# Designing a nanobody against ribosomal silencing factor RsfS

The starting design is a 119-residue nanobody that sits across strands, loops and a helical patch of RsfS from an Oscillospiraceae bacterium. All structures and binding effects here are computed, not measured, and may be mistaken.

Target: MEDITFENWEQLPSLADADAAELAEAIRYVLDAKRGKDIAVIPVEGRSDITDCFVLSSANSGTHVRALADEVEFRMGQRGVQPLHTDGGDQRDWMVVDFGTVIVHVFNREAREFYHLDKLYAEPKTSAEED

Starting nanobody: QVKLQESGGGLVQPGGSLRLSCASSVPISDLVAMGWYRQAPGKQRELVAGINAEGTTRYADSVKGRFTISRDDAKNTVFLQMNSLTTEDTAVYYCNALELSYGRLSDYWGQGTQVTVSS

Numbering is sequential along each chain. The binder's Val32, Ala33, Leu98 and Leu100 cover an aromatic patch formed by the target's Trp94, Phe114 and Tyr115. Binder Asn52 and Arg58 in CDR2 meet target Phe114, while Arg104 and Leu105 in CDR3 hold target Asp87. Each trial alters the parent sequence, the best design so far.

## Trial 1

What verdict would you give Leu31→Ile, Asn52→Val and Leu105→Tyr for binding?

Result: Unfavourable; predicted binding falls sharply. In the parent sequence, Asn52 hydrogen-bonds to the backbone of target Phe114, and Leu105 nestles against target Trp94 and Val96. Valine lacks a bonding side chain and tyrosine may crowd its site, but no reliable pose emerges to confirm either.

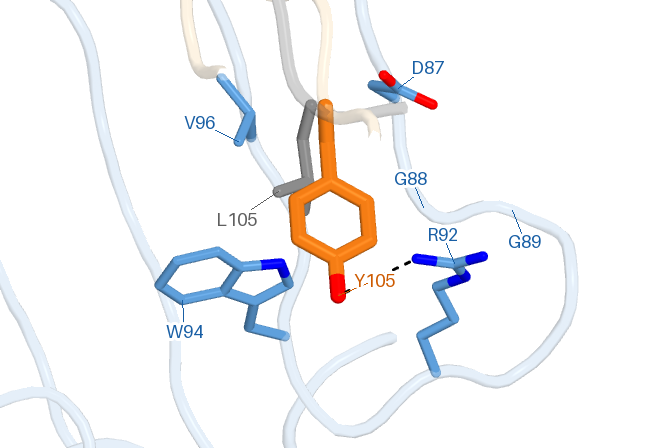
Leu105→Tyr near target Asp87, Trp94 and Val96, with the old side chain gray, the new orange and target residues blue. Only one of the repeated predictions is pictured each time, with dashes for its possible hydrogen bonds; the discussion ignores those that don't recur across predictions.

## Trial 2

How would you characterise the impact of Ala33→Leu and Leu105→Asn on the bound state?

Result: The modelled complex is greatly destabilised, and its geometry is uncertain. Leucine may overfill the space that CDR1's Ala33 occupies against target Phe114 and Tyr115, while asparagine brings a polar group to a hydrophobic contact.

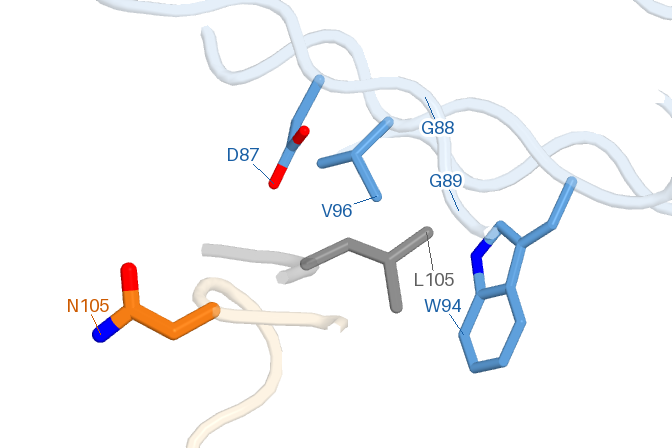
Leu105→Asn beside target Asp87, Trp94 and Val96.

## Trial 3

True or false: the Leu98→His, Gly103→Asn variant binds less tightly than the parent sequence?

Result: True; it is predicted to bind far less tightly. These CDR3 residues gain hydrogen bonds to target Tyr115 and Asp98 respectively, but the histidine leaves target Trp94, and binder Arg58 and Trp109 lose hydrogen bonds. The new bonds may not repay the cost of burying polar groups.

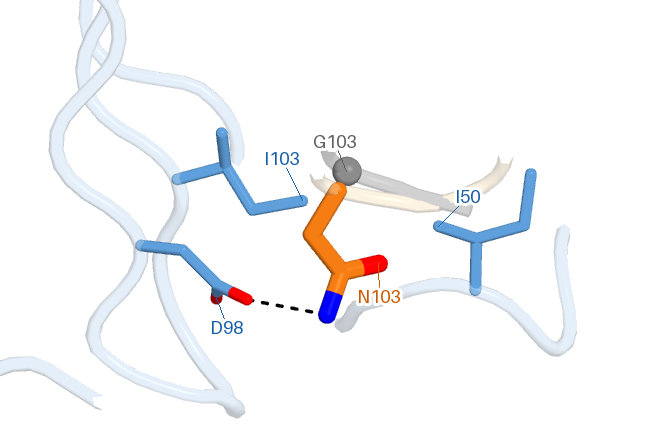
Gly103→Asn among target Ile50, Asp98 and Ile103.

## Trial 4

Is binding lower or higher after Leu100→Trp, Tyr102→Thr and Leu105→Ser?

Result: Much lower, by prediction. The original CDR3 side chains cover hydrophobic surface, both leucines reaching target Trp94 and the tyrosine target Ile50. Enlarging one and shrinking the others plausibly spoils the fit, though the variant cannot be placed with confidence.

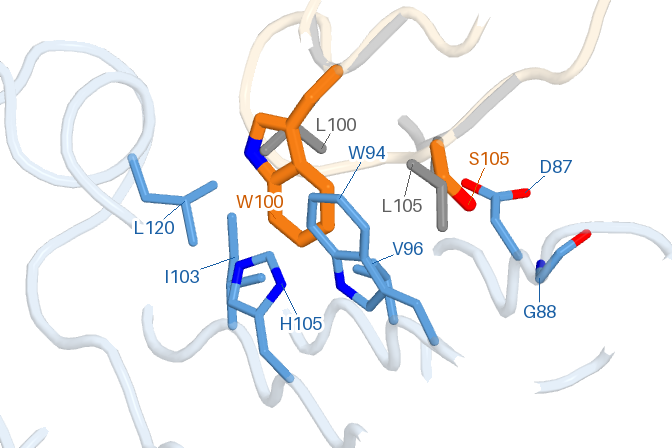
Leu100→Trp and Leu105→Ser, overlaid on the earlier pose, near target Trp94, Val96 and His105.

## Trial 5

What is your verdict on Ala33→Val, Gly103→Pro and Arg104→Gly?

Result: Unfavourable; computed binding drops steeply. Glycine cannot replace Arg104's salt bridge to target Asp87 or its contact with target His85, and proline restricts the neighbouring backbone. Without a trustworthy pose, these remain possible causes only.

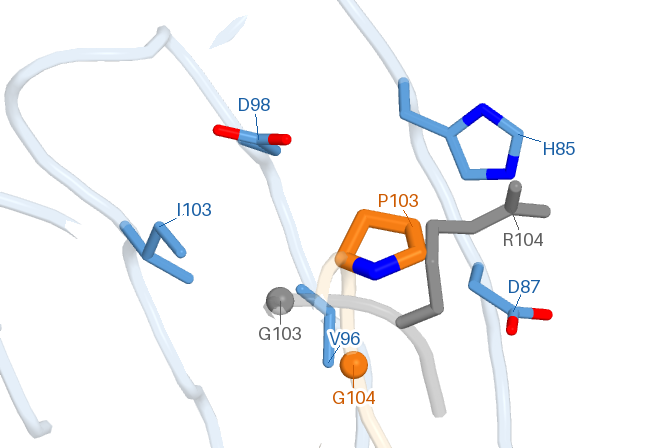
Gly103→Pro and Arg104→Gly near target His85, Asp87 and Val96.

## Trial 6

How do Leu31→Phe, Ala33→Gly and Glu54→Tyr affect the bound state?

Result: It is predicted to be severely destabilised, with no clear docking arrangement. Binder Leu31 has no lasting contact to lose. However, Ala33 gives up its methyl group beside the target's aromatic patch, and CDR2 loses the glutamate that hydrogen-bonds to target His116.

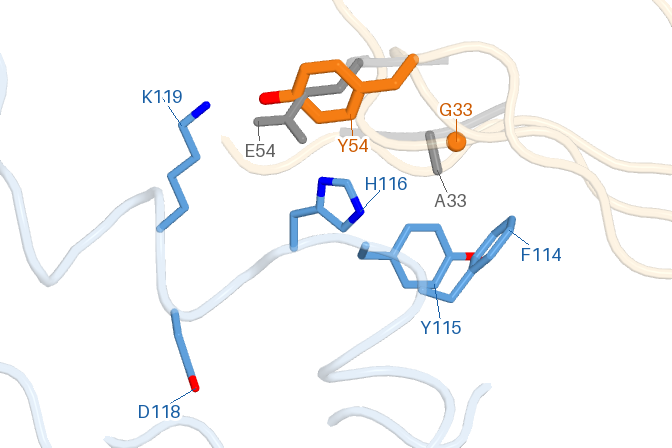
Glu54→Tyr and Ala33→Gly beside target Phe114, Tyr115 and His116.

## Trial 7

True or false: Glu54→Pro, Thr56→Ser and Leu105→Tyr loosen binding?

Result: True; expected binding is far weaker, and the pose is unresolved. Binder Thr56 only grazes the target, so likelier causes are losing Glu54's bond to target His116 or putting a large ring beside target Trp94.

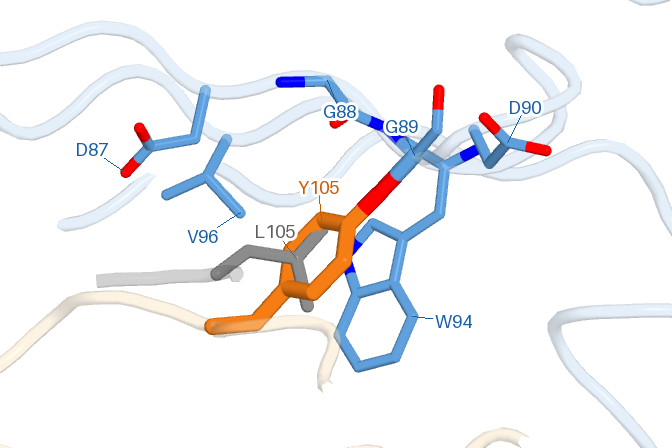
Leu105→Tyr near target Asp87, Gly88, Trp94 and Val96.

## Trial 8

Is binding lower or higher after Gly50→Ile, Leu100→Ala and Gly103→Lys?

Result: Lower, in the prediction. The new CDR2 isoleucine reaches target Phe114 and Tyr115, and the lysine lies against target Ile50 and Ile103. But alanine loses Leu100's hold on target Trp94 and His105, and the binder shifts, shedding contacts from its Val32, Ala33 and Tyr37 while gaining others through Tyr102.

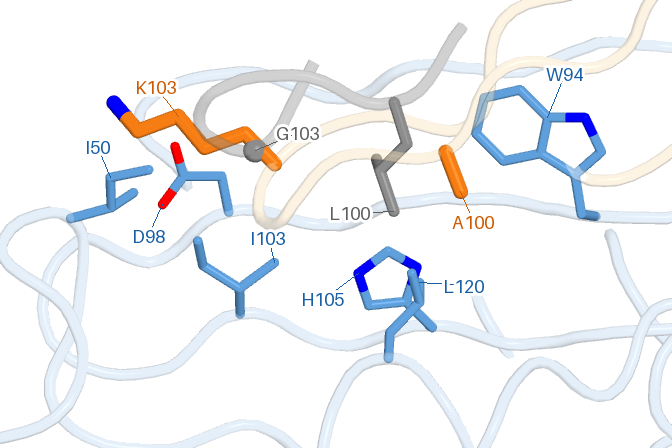
Gly103→Lys and Leu100→Ala among target Ile50, Trp94, Ile103 and His105.

## Trial 9

What verdict would you give Asp30→Ile, Leu98→Val and Ser101→His?

Result: Favourable; predicted binding goes up, and all three substitutions enter the parent sequence. Binder Val98 stays hydrophobic and keeps touching target Trp94, though here it lets go of target Tyr115. Binder positions 30 and 101 make no consistent contact before or after, so the contacts do not explain the gain.

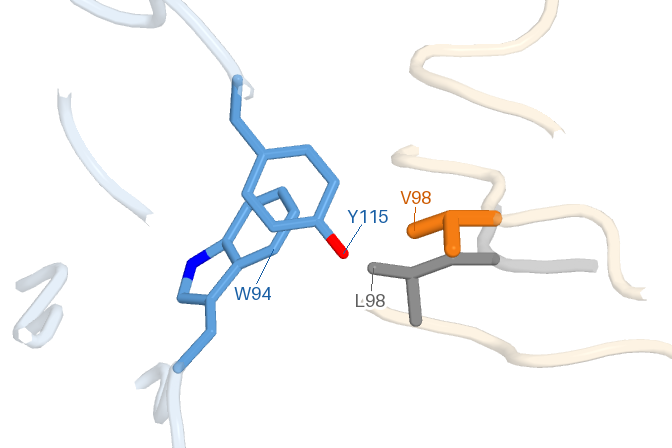
Leu98→Val beside target Trp94 and Tyr115.

## Trial 10

What do Gly50→Pro, Asn52→Phe and Leu105→Ser do to the bound state?

Result: The computed complex is strongly destabilised and has no dependable pose. Phenylalanine cannot reproduce Asn52's hydrogen bond to target Phe114, and serine is probably too small and polar to cover target Trp94 and Val96.

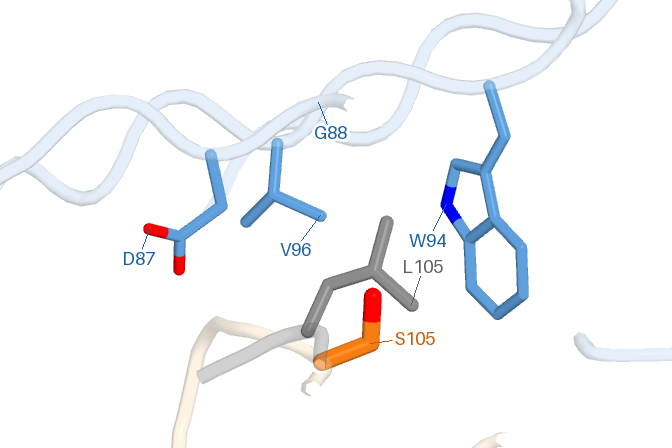
Leu105→Ser, overlaid on the earlier pose, near target Asp87, Trp94 and Val96.

## Trial 11

True or false: the Thr57→Ser, Gly103→Phe, Asp107→Asn variant binds less tightly than the parent sequence?

Result: True; modelled binding is weaker. The phenylalanine finds target Phe54, Leu120 and Pro124, and binder position 107 trades a hydrogen bond to target Gln91 for bonds to target Asp87 and Gly88. Yet the binder moves, perhaps to accommodate the ring, parting its Val32 from target Trp94 and breaking its Arg104 bond to target His85.

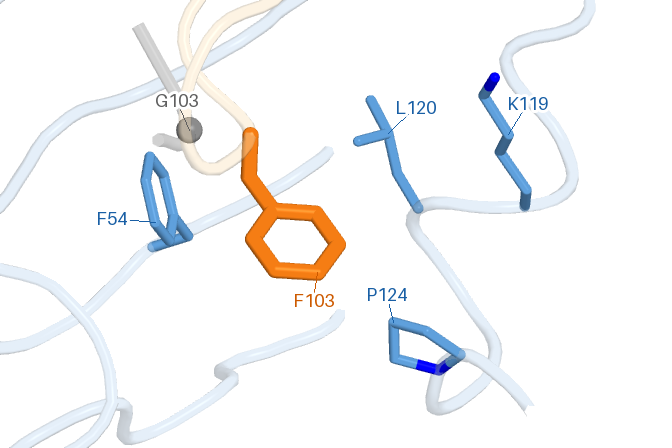
Gly103→Phe near target Phe54, Leu120 and Pro124, with the old binder overlaid on the new pose.

## Trial 12

Is binding lower or higher after Val32→Ile and Tyr102→Arg?

Result: Higher, as predicted from the model, and both substitutions are carried forward. Binder Ile32 keeps valine's contacts with target Trp94 and Tyr115 while offering more hydrophobic surface. Arg102 exchanges tyrosine's contact with target Ile50 for a salt bridge to target Asp49. Either or both could account for the gain.

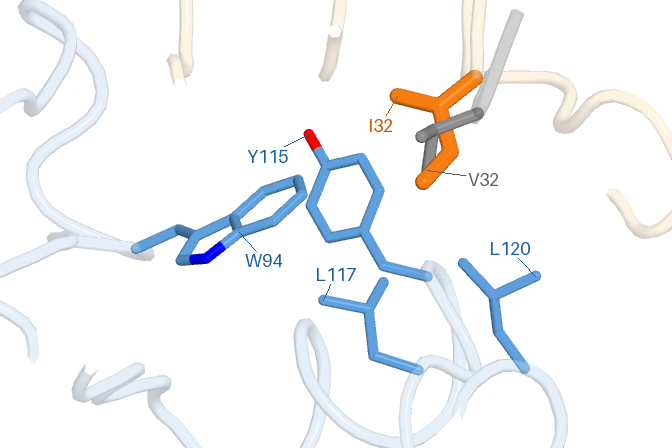
Val32→Ile beside target Trp94, Tyr115, Leu117 and Leu120.

## Trial 13

What is your verdict on Ile51→Leu, Arg58→Tyr and Leu105→Ile?

Result: Unfavourable; predicted binding falls a long way. Binder Leu51 remains peripheral, and Ile105 preserves most of leucine's contacts. Tyr58 still touches target Phe114 but loses arginine's links to target Asp93 and Tyr115. The bridge from binder Arg102 to target Asp49 and the bond from Arg104 to target His85 also vanish, suggesting a disturbed CDR3.

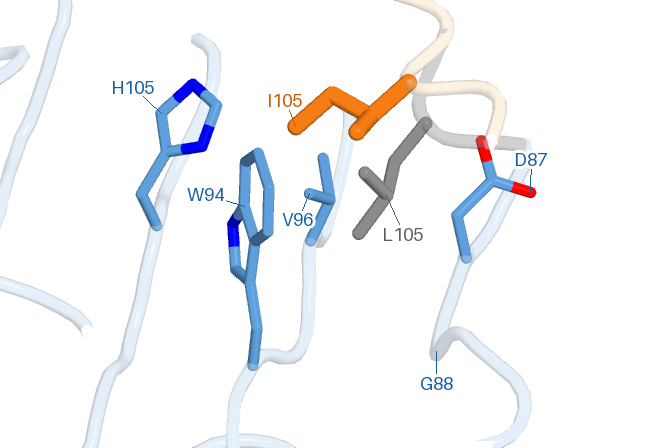
Leu105→Ile beside target Asp87, Trp94 and Val96.

## Trial 14

How would you characterise the impact of Gly50→Ala, Arg58→Leu and Asp107→Arg?

Result: The bound state is predicted to be stabilised, and all three join the parent sequence. Binder Ala50 now rests on target Phe114, and Leu58 lies against target Glu110 and Phe114. Target Asp93 loses Arg58 as its salt-bridge partner but gains binder Arg107. This exchange may let CDR2 become more hydrophobic without leaving that charge unpaired.

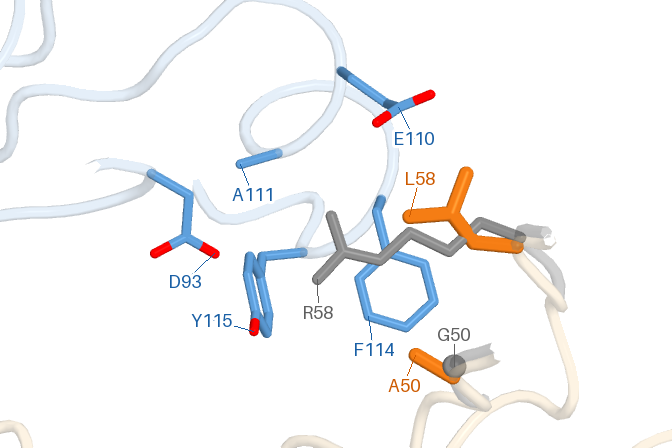
Arg58→Leu and Gly50→Ala near target Asp93, Glu110 and Phe114.

## Trial 15

True or false: Leu58→Trp, Val98→Pro and Leu105→Tyr weaken binding?

Result: True; computed binding is far weaker, with no convincing placement. Bulky rings replace leucines that fit against target Phe114 and Trp94. Proline may also distort the base of CDR3, where the parent sequence's Val98 now meets target Tyr115.

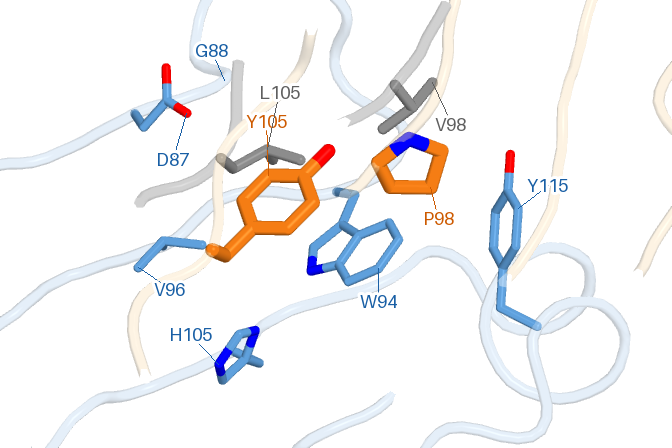
Leu105→Tyr and Val98→Pro near target Trp94, Val96 and Tyr115.

## Trial 16

Is binding lower or higher after Asn52→Asp and Leu105→Tyr?

Result: Much lower, in the model. Binder Asp52 loses the backbone bond to target Phe114, plausibly because a carboxylate cannot donate one. Binder Tyr105 stays on target Trp94 but leaves target Asp87 and Val96 for His105 and Leu117. The nanobody shifts, and its Ile32 comes off the aromatic patch.

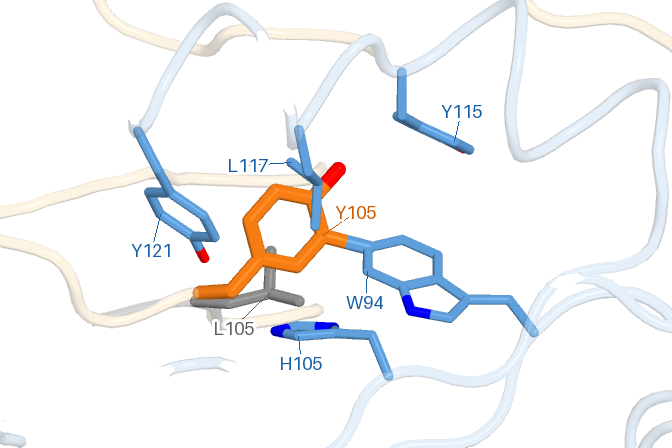
Leu105→Tyr near target Trp94, His105 and Leu117, with the old binder overlaid on the new pose.

## Trial 17

What verdict would you give Thr57→Met, Leu58→Val and Val98→Gln?

Result: Unfavourable; predicted binding goes down. Binder Met57 finds no stable partner, and the shorter Val58 keeps target Phe114 but loses target Glu110. Gln98 hydrogen-bonds to target Tyr115, as histidine does in trial 3, and again a polar group may suit this aromatic surface poorly.

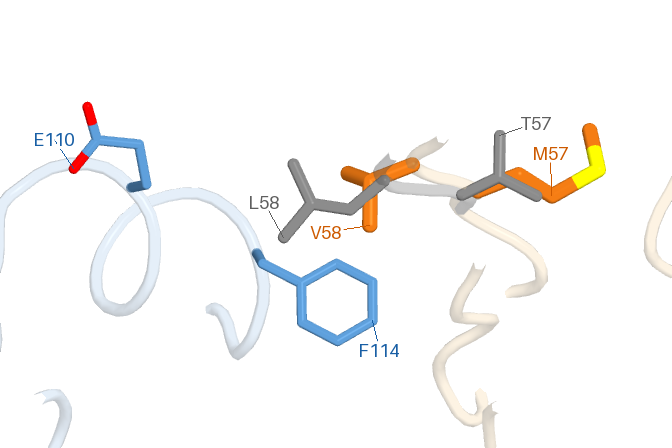
Leu58→Val and Thr57→Met near target Glu110 and Phe114.

## What the target wants

The best design comes from trial 14, includes the substitutions from trials 9 and 12, and is predicted to bind far better than the start, with a confidently modelled interface.

Final nanobody: QVKLQESGGGLVQPGGSLRLSCASSVPISILIAMGWYRQAPGKQRELVAAINAEGTTLYADSVKGRFTISRDDAKNTVFLQMNSLTTEDTAVYYCNAVELHRGRLSRYWGQGTQVTVSS

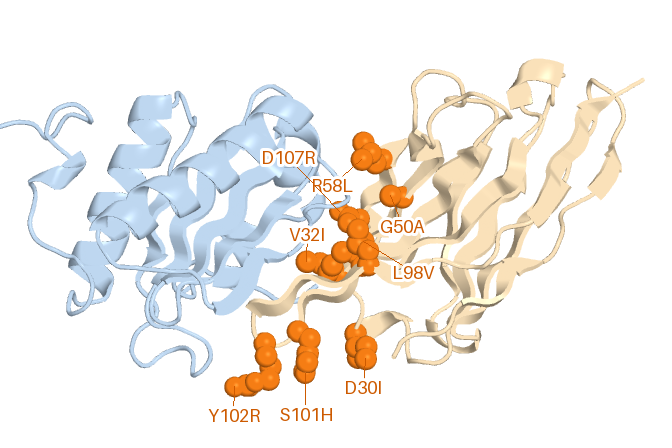
The final complex, with the target pale blue, the binder pale orange and side chains changed from the start as orange spheres.

The predictions favour small to medium aliphatic side chains over the target's Trp94, Phe114 and Tyr115, supplied by binder Ile32, Ala33, Ala50, Leu58, Val98, Leu100 and Leu105. Around this core, binder Arg102, Arg104 and Arg107 pair with target Asp49, Asp87 and Asp93 respectively. Hydrogen bonds run from binder Asn52 to the backbone of target Phe114, and from the backbone of binder Leu105 to target Asp87.

They also favour keeping the binder's Leu105, Gly103, Asn52 and Ala33, since every variant replacing one fares worse, although none is changed alone. They count against polar residues at binder position 98, aromatic rings at 58 and 105, and new contacts gained at the price of moving the binder from its established seat.